# Mutating a nanobody against an HTH gntR-type domain-containing protein

The target is an HTH gntR-type domain-containing protein.

Target sequence: MFHFNDEESIYQQIADQLIAAIMTGTLAEGDQVPSTTAIAKGYQINPATVLKGMNQLVDLHLIEKKRGLGMFVRTGAQQQARAMRQAAFSRDFIKPLLQEAKRLELTNDQLLKLIQEATSSD

Starting nanobody, numbered sequentially along the chain: QLQLVESGGGLVQAGGSLRLSCTASGSPLLMGWFRQGPGKEREFVASINIDNGLEYYADSVKGRFTISRDNAKNTLYLQMNSLKSEDTAVYYCAAEEYNSKPYGYDHWGKGTRVTVSS

A model of the two together, with the target as the first chain:
């Protein structure tokens, strides 16, 4: 379920990957999210770190804690996750692209042409 | 500081319509509506991406509610048609400021109450 690297904090990677799972439908609305304990044991991660990641989703209203039952994906969470990831697209993908294009001394026209060619040749 | 002010709530009969407004004092990246019904947790209703106008709706309101924005007035609207008793809730305007964090709504209004009577 999770794939961790050393470039970001573990709790942020947990949160990001859970949001992606909700967005794609891998965790469907109404599904039970794997427990903090199960994730912590399965990946040998401090339970407090896992909880910190999961609490981000609670704070975003993507999952809810049901007393005595665990955490569940909320109704509407898939569309909310899609909206959030699309809104972040400029920050997470476009800005880095433009920064690299500037380092390569590409003009805006040259960059747009590269993007157009990439979409045409797939 | 981005500030959000809702208006337009009230009492309406089932099958009726109501339009909510939310005025923002800044330049949000994403705006949306959430609601909290009696004894329930806050839930997503609809949102609009400011950059490209893409709209997102919870399944429970799809086809009945329409989100829109007047960019010149920095105002978000929620047109609610064919209202049902289960739509009774406090409706919150929410927004994500461009650089405030990786994801999510980080600014909230105080809410406007909608009551749908039978």
């Amino acid at each position: 379920m999770f794939h961790f690297n050393d470039e970001e904090s573990i709790y942020q990677q947990i949160a990001d990957q859970l949001i992606a799972a909700i967005m794609t439908g891998t965790l469907a609305e109404g599904d039970q999210v794997p427990s903090t304990t199960a994730i912590a044991k399965g990946y040998q991660i401090n339970p407090a770190t896992v909880l910190k990641g999961m609490n981000q989703l609670v704070d975003l209203h993507l999952i809810e804690k049901k007393r005595g039952l665990g955490m569940f994906v909320r109704t509407g969470a898939q569309q909310q996750a899609r909206a959030m990831r699309q809104a972040a697209f400029s920050r997470d993908f476009i800005k880095p692209l433009l920064q690299e294009a500037k380092r390569l001394e590409l003009t805006n026209d040259q960059l747009l042409k590269l993007i157009q060619e990439a979409t045409s040749s797939d | 500081q981005l500030q959000l002010v809702e208006s337009g709530g009230g009492l309406v009969q089932a099958g009726g319509s109501l339009r909510l407004s939310c005025t923002a004092s800044g330049s949000p990246l994403l705006m949306g509506w959430f609601r909290q019904g009696p004894g329930k947790e806050r839930e997503f209703v609809a949102s609009i991406n400011i950059d490209n106008g893409l709209e997102y709706y919870a399944d429970s309101v799809k086809g009945r509610f329409t989100i829109s924005r007047d960019n010149a007035k920095n105002t978000l609207y929620l047109q609610m048609n064919s209202l049902k008793s289960e739509d009774t809730a406090v409706y919150y305007c929410a927004a994500e400021e461009y650089n405030s964090k990786p994801y999510g709504y980080d600014h909230w209004g105080k809410g406007t109450r909608v009551t749908v009577s039978s």

Every structure and outcome here is a computed prediction, and none is an experimental measurement.

## Trial 1: Pro102Gly

The Pro102Gly variant's predicted affinity for the target is essentially unchanged. Binder residue 102 lies in the third complementarity-determining region (CDR3) and forms a backbone hydrogen bond to target Arg91. That bond does not require the proline ring, and glycine keeps it. The starting design remains the baseline, the best design so far.

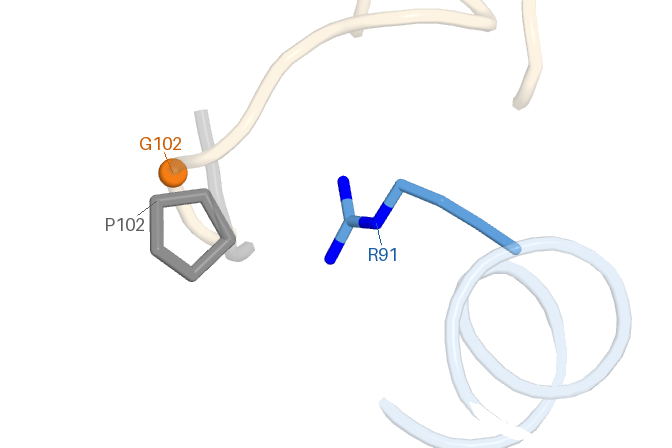
Pro102Gly beside target Arg91, with the old side chain in gray, the new residue in orange and the target in blue. Each close-up shows one of several predicted models, with close polar atoms joined by dashes; the text counts only contacts that most of the models share.

## Trial 2: Leu30Tyr/Asn49His/Tyr103Phe

According to the prediction, Leu30Tyr/Asn49His/Tyr103Phe binds far worse than the baseline. In the baseline, CDR1 Leu30 rests against target Ala83, Met84 and Ala87, CDR2 Asn49 against target Ala87, and CDR3 Tyr103 against target Ile19 and Met84. Larger rings at 30 and 49 may crowd this helical surface, but the variant cannot be docked reliably, so the cause is uncertain. It is discarded.

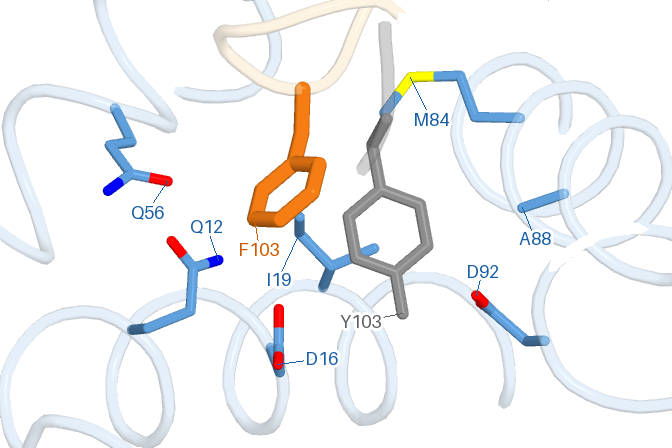
Tyr103Phe, overlaid on the earlier pose, with target Gln12, Asp16, Ile19, Gln56, Met84, Ala88 and Asp92.

## Trial 3: Ser47Val/Gly104Ile

Ser47Val/Gly104Ile leads to a large loss of predicted affinity. Binder Ser47, at the base of CDR2, only grazes target Ala83, as CDR3 Gly104 does target Leu60 and Met84. The variant has no dependable bound structure. A light contact need not mean spare room: branched side chains may not fit, or the loop may need glycine's flexibility. Neither mutation is kept.

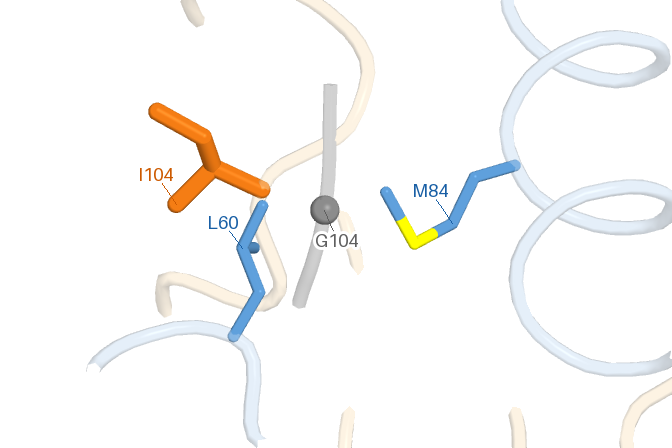
Gly104Ile, overlaid on the earlier pose, with target Leu60 and Met84.

## Trial 4: Asn52Ser/Pro102Gly

The modelled interface after Asn52Ser/Pro102Gly is plausibly more stable. In CDR2, Asn52 hardly meets target Gln86, whereas the shorter serine hydrogen-bonds to it. Nearby binder Asn49 now packs against that glutamine and hydrogen-bonds both to it and to the backbone of target Ala83. Binder Gly102 retains the backbone bond to target Arg91.

Because Pro102Gly alone is neutral, the gain probably comes from Ser52, by itself or together with the glycine. Both mutations enter the baseline.

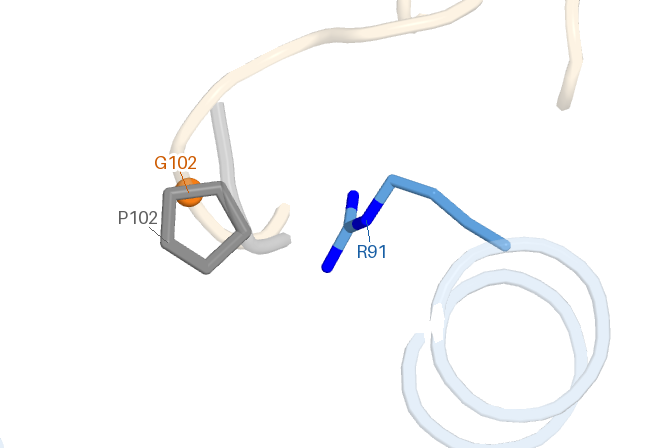
The Pro102Gly mutation of this pair, with target Arg91.

## Trial 5: Asn49Val/Glu96Gln/Tyr105Phe

The computed affinity of Asn49Val/Glu96Gln/Tyr105Phe increases. Binder Val49 gives up asparagine's hydrogen bonds and packs against target Gln86 and Ala87. In CDR3, Gln96 loses glutamate's salt bridge to target Arg91, Phe105 meets target Gln80 more lightly than tyrosine does, and Tyr103 loses its packing against target Asp16.

These changes are mostly losses and do not readily explain the gain. One possibility is that less polar side chains cost less to remove from water on binding. All three mutations are carried forward, and none can be credited alone.

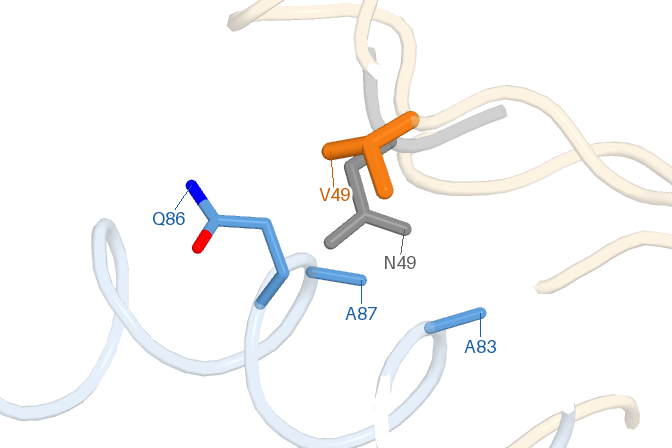
Asn49Val with target Ala83, Gln86 and Ala87.

## Trial 6: Ser100Arg/Lys101Thr/Tyr103Thr

The Ser100Arg/Lys101Thr/Tyr103Thr variant's predicted affinity decreases. Within CDR3, Arg100 keeps serine's backbone bond to target Arg91, and Thr101 trades lysine's faint contact with that arginine for packing against target Gln12. However, binder Thr103 only brushes target Leu60, where tyrosine packs, and binder Gly102 loses its bond to target Arg91. Poorer coverage of the nonpolar leucine may contribute. The baseline stands.

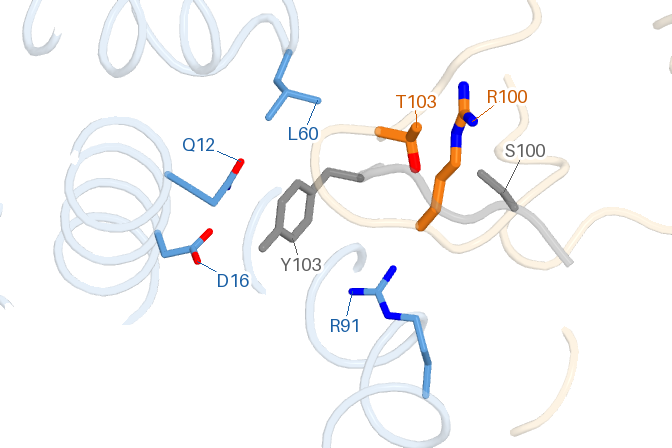
Tyr103Thr and Ser100Arg with target Gln12, Asp16, Leu60 and Arg91.

## Trial 7: Ser47His/Asp51His/Phe105Gln

The prediction has Ser47His/Asp51His/Phe105Gln binding much more weakly than the baseline. Before mutation, CDR2 Asp51 hydrogen-bonds to target Ser90, while binder Ser47 and Phe105 lightly touch target Ala83 and Gln80, respectively. Afterward, no trustworthy pose emerges. Bulky histidines or added polarity at 105 could be responsible, but their effects cannot be separated. The variant is dropped.

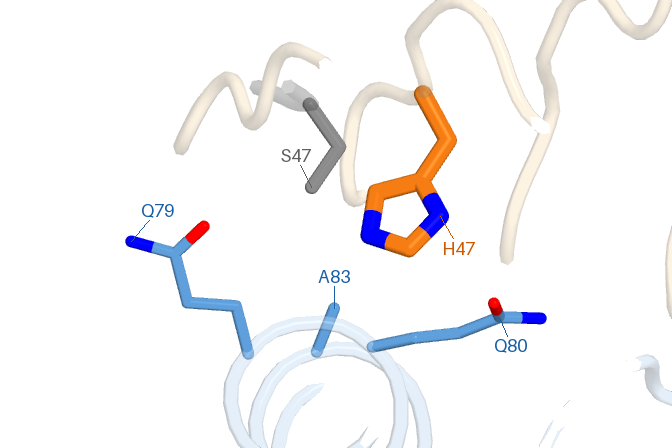
Ser47His with target Gln79, Gln80 and Ala83.

## Trial 8: Tyr103Pro

Tyr103Pro yields a gain in predicted affinity. The binder's tyrosine packs against target Leu60, while proline engages both Ile19 and Leu60 on the target's helices. Elsewhere in CDR3, Tyr98 gains packing and a backbone hydrogen bond with target Arg91, as Gly102 loses its own bond to that residue.

This single mutation can take the credit. Proline's compact, nonpolar ring probably suits the aliphatic patch, and its restricted backbone may help shape the loop. It joins the baseline.

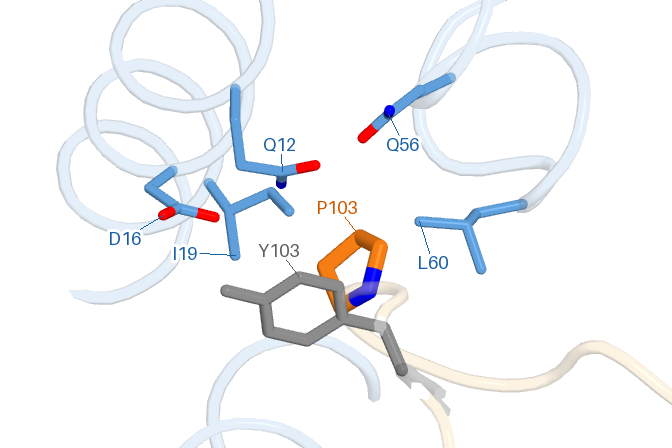
Tyr103Pro with target Gln12, Asp16, Ile19, Gln56 and Leu60.

## Trial 9: Asp51Asn/Tyr56Trp/Tyr98Phe

After Asp51Asn/Tyr56Trp/Tyr98Phe, the modelled interface is plausibly as stable as before. The pose, however, shifts. Binder Tyr56, flanking CDR2, lies against target Arg82, Ala83 and Gln86. Tryptophan instead hydrogen-bonds to the backbone of target Leu60 and His61 and packs against target His61, Arg74, Gly76, Ala77 and Gln80.

Binder residue 51 moves from near target Ser90 onto Ala87, and binder Phe98 packs against target Ser90 and Arg91 without the earlier backbone bond. Binder Leu30 leaves target Ala83 and Ala87. Gains and losses appear to cancel, and the baseline is retained.

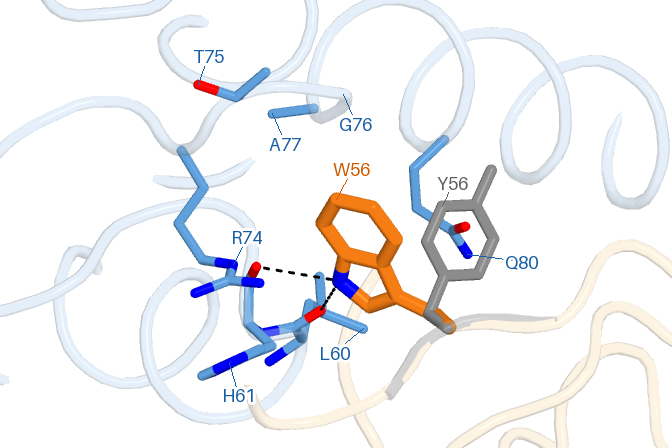
Tyr56Trp, with the old binder overlaid on the new pose, beside target Leu60, His61, Arg74, Thr75, Gly76, Ala77 and Gln80.

## Trial 10: Leu29Gln/Pro103Leu/Phe105Tyr

The Leu29Gln/Pro103Leu/Phe105Tyr variant is one to drop, as it is predicted to bind worse. CDR1 Leu29 packs against target Ala87 and Arg91, but glutamine scarcely reaches the alanine. Binder Phe105, now seated on target Gln80 and Met84 in the baseline, gives way to a tyrosine that only skims the glutamine. Binder Leu103 keeps target Leu60 and exchanges Ile19 for Met84, while binder Tyr98 releases target Arg91. Added polarity at 29 and 105 may weaken the nonpolar packing.

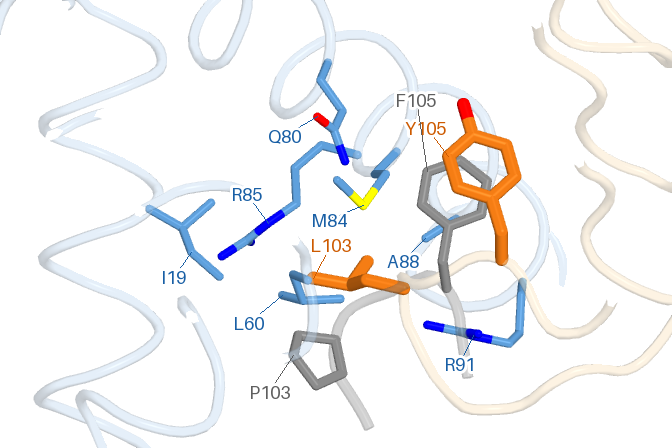
Pro103Leu and Phe105Tyr with target Ile19, Leu60, Gln80, Met84, Arg85, Ala88 and Arg91.

## Trial 11: Ile50Val

The Ile50Val variant's predicted affinity is maintained. Neither side chain at this CDR2 position makes a lasting contact with the target, which may explain why removing a carbon matters little. A salt bridge appears between binder Glu41 and target Arg74 without evident benefit. The baseline keeps isoleucine.

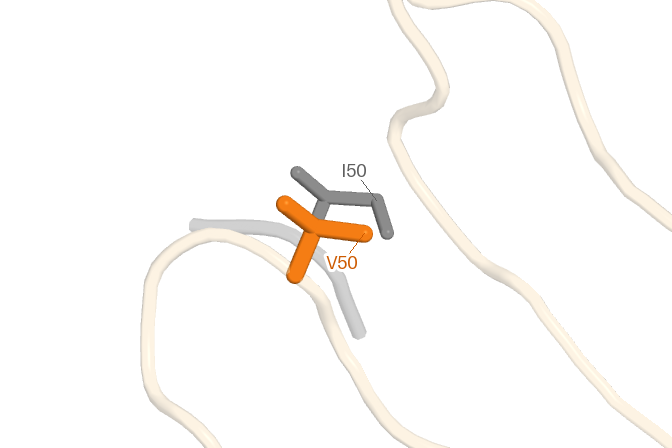
Ile50Val, with no target residue near enough to be drawn.

## Trial 12: Asp51Phe/Tyr98Gln/Phe105Thr

According to the prediction, Asp51Phe/Tyr98Gln/Phe105Thr binds far worse than the baseline. Binder Phe51 finds no steady partner, whereas aspartate grazes target Ser90. Binder Gln98 loses tyrosine's hold on target Arg91, and binder Thr105 replaces packing against target Gln80 and Met84 with a faint touch on Leu60. Binder Pro103 also stops packing against that leucine.

Hydrogen bonds return from binder Ser52 to target Gln86 and from binder Gly102 to target Arg91, but apparently cannot offset the lost packing. The variant is rejected.

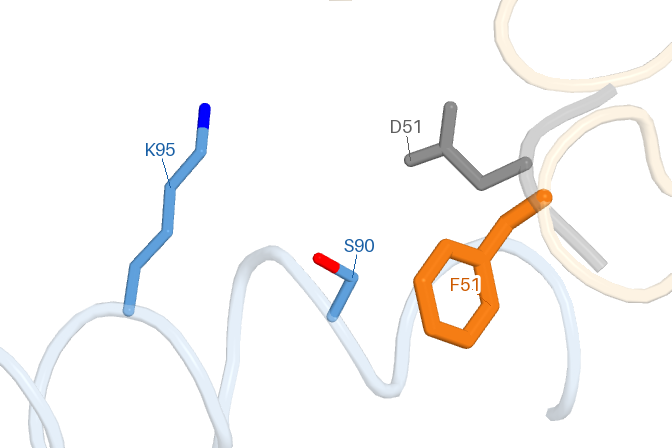
Asp51Phe with target Ser90 and Lys95.

## Trial 13: Leu29Trp/Ser100Asp/Gly104Pro

Leu29Trp/Ser100Asp/Gly104Pro brings a large loss in predicted affinity. In the baseline, binder Leu29 rests on target Ala87 and Arg91, binder Ser100 makes a backbone bond to that arginine, and binder Gly104 skims target Leu60 and Met84. The variant cannot be placed with confidence. Tryptophan may be too large, or proline may distort CDR3, and an effect of the new charge cannot be excluded. None is kept.

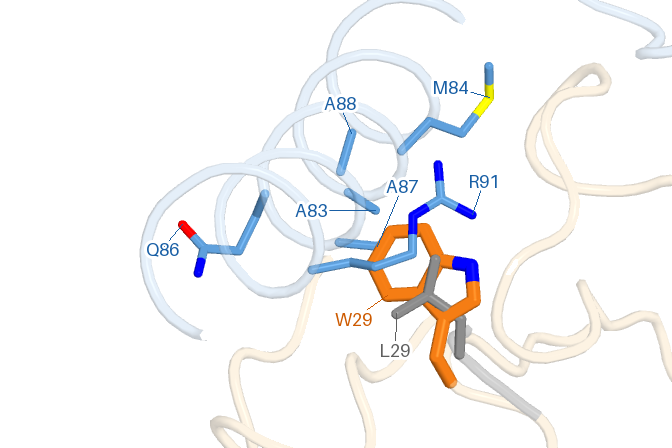
Leu29Trp, overlaid on the earlier pose, with target Ala83, Met84, Gln86, Ala87, Ala88 and Arg91.

## Trial 14: Leu29Trp

With Leu29Trp alone, the modelled interface is plausibly far less stable. Again there is no reliable pose, so this mutation is enough to cause a loss like that in trial 13, although its partners there are not thereby cleared. Binder Leu29 fits against target Ala87 and Arg91, and a broad, rigid indole probably cannot sit so close to the helix. Leucine stays.

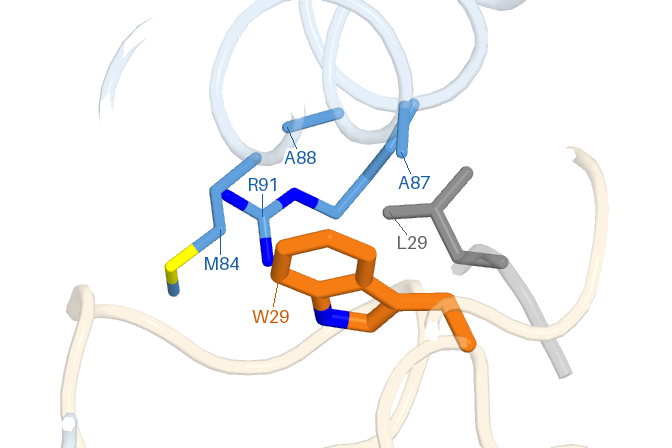
Leu29Trp with target Met84, Ala87, Ala88 and Arg91.

## Trial 15: Ser47Leu/Ser52Leu/Pro103Asp

Ser47Leu/Ser52Leu/Pro103Asp is set aside, with weaker binding expected. Binder Leu47 and Leu52 pack against target Gln80 and Gln86, respectively, while the serines they replace make only slight contacts. Binder Asp103 abandons target Ile19 and Leu60, forming a salt bridge with target Arg85 but approaching the like charge of target Asp16. Framework Phe44 also loses target Gln80. Repulsion and lost nonpolar contact may outweigh the additions.

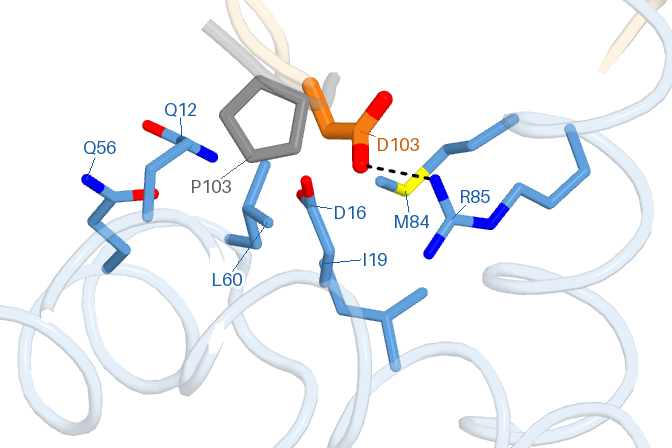
Pro103Asp with target Gln12, Asp16, Ile19, Gln56, Leu60, Met84 and Arg85.

## Trial 16: Asp51His/Gly104Asn/Phe105His

The computed affinity of Asp51His/Gly104Asn/Phe105His falls sharply. Neither histidine holds a consistent contact, so the binder loses Asp51's light touch on target Ser90 and Phe105's packing against target Gln80 and Met84. Binder Asn104 merely brushes target Asp59 and Leu60. Loss of the phenyl ring is a likely contributor, though replacing glycine could also strain the loop. The baseline is unchanged.

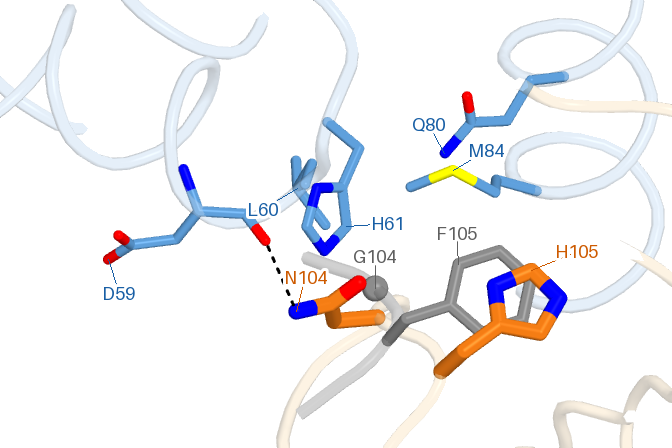
Phe105His and Gly104Asn with target Asp59, Leu60, His61, Gln80 and Met84.

## Trial 17: Ser52Leu/Gly104Ala

Ser52Leu/Gly104Ala is predicted to bind worse than the baseline. Both binder positions go from glancing contact to packing, Leu52 against target Ser90 and Ala104 against target Met84. Binder Tyr98, however, loses its backbone bond to target Arg91. The contacts give no clear explanation, though the extra bulk may disturb how the loops sit. Neither mutation is adopted.

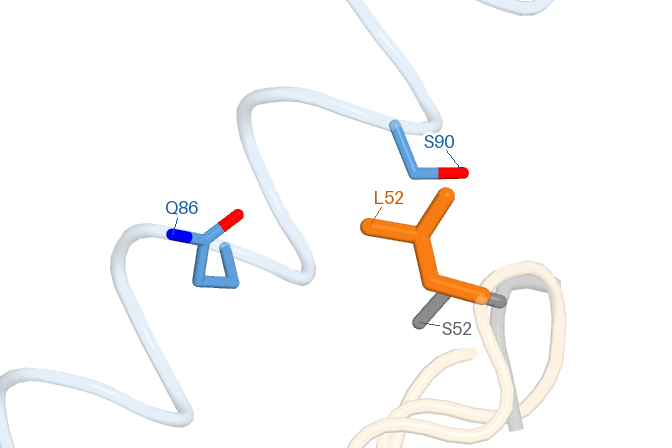
Ser52Leu with target Gln86 and Ser90.

## Trial 18: Pro103Leu

Pro103Leu leaves predicted affinity about level with the baseline. Binder Leu103 preserves the packing against target Ile19 and Leu60 and adds target Gln56. Binder Phe34 loses target His61 and binder Tyr98 loses target Arg91, with no apparent net cost.

Covering the aliphatic patch thus seems more important than proline's rigidity. The result also suggests that the loss in trial 10 involves the mutations at 29 or 105. The baseline keeps proline.

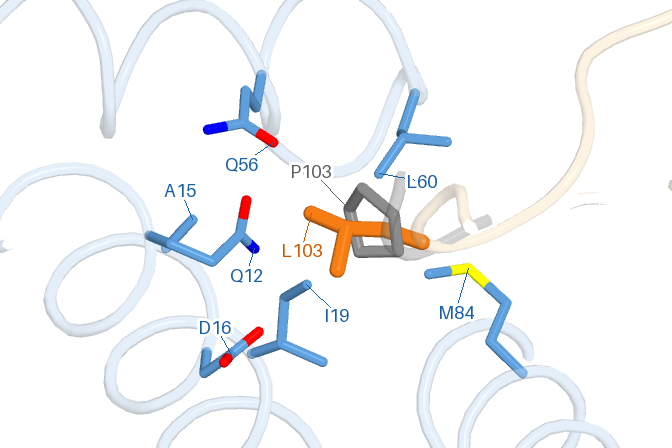
Pro103Leu with target Gln12, Ala15, Asp16, Ile19, Gln56, Leu60 and Met84.

## The final design

The best design overall is the one from trial 8, Asn49Val/Asn52Ser/Glu96Gln/Pro102Gly/Tyr103Pro/Tyr105Phe relative to the start. It is predicted to bind far better than the starting nanobody, and its interface is modelled with confidence.

Final sequence: QLQLVESGGGLVQAGGSLRLSCTASGSPLLMGWFRQGPGKEREFVASIVIDSGLEYYADSVKGRFTISRDNAKNTLYLQMNSLKSEDTAVYYCAAQEYNSKGPGFDHWGKGTRVTVSS

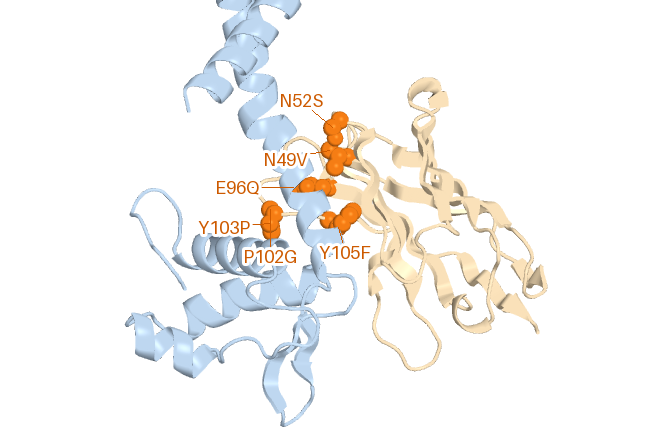
The whole final complex, with the target in pale blue, the binder in pale orange and the side chains that differ from the start as orange spheres.

## What this target wants from a binder

The predictions favor moderately sized nonpolar side chains against the target helix bearing Ala83, Met84 and Ala87. Binder Leu29, Leu30 and Val49 cover this face, with binder Leu54 and Tyr56 alongside at target Gln86. In CDR3, they favor proline or leucine at 103 against target Ile19 and Leu60, and probably phenylalanine at 105 against target Gln80 and Met84. Framework Phe34, Arg42, Phe44 and Trp108 cover the region around target His61 and Gln80, although no trial mutates them.

Polar contacts appear more negotiable. Target Arg91 takes backbone hydrogen bonds from varying CDR3 positions, finally 98 and 100, and the design improves even as binder residue 96 gives up its salt bridge. Serine is the preferred residue of those tried at binder position 52.

The clearest thing to avoid is tryptophan at binder position 29. Evidence from combined mutations also argues, less firmly, against enlarging binder Ser47, Ser52 or Gly104, making 29 or 105 more polar, and placing a negative charge at 103 near target Asp16.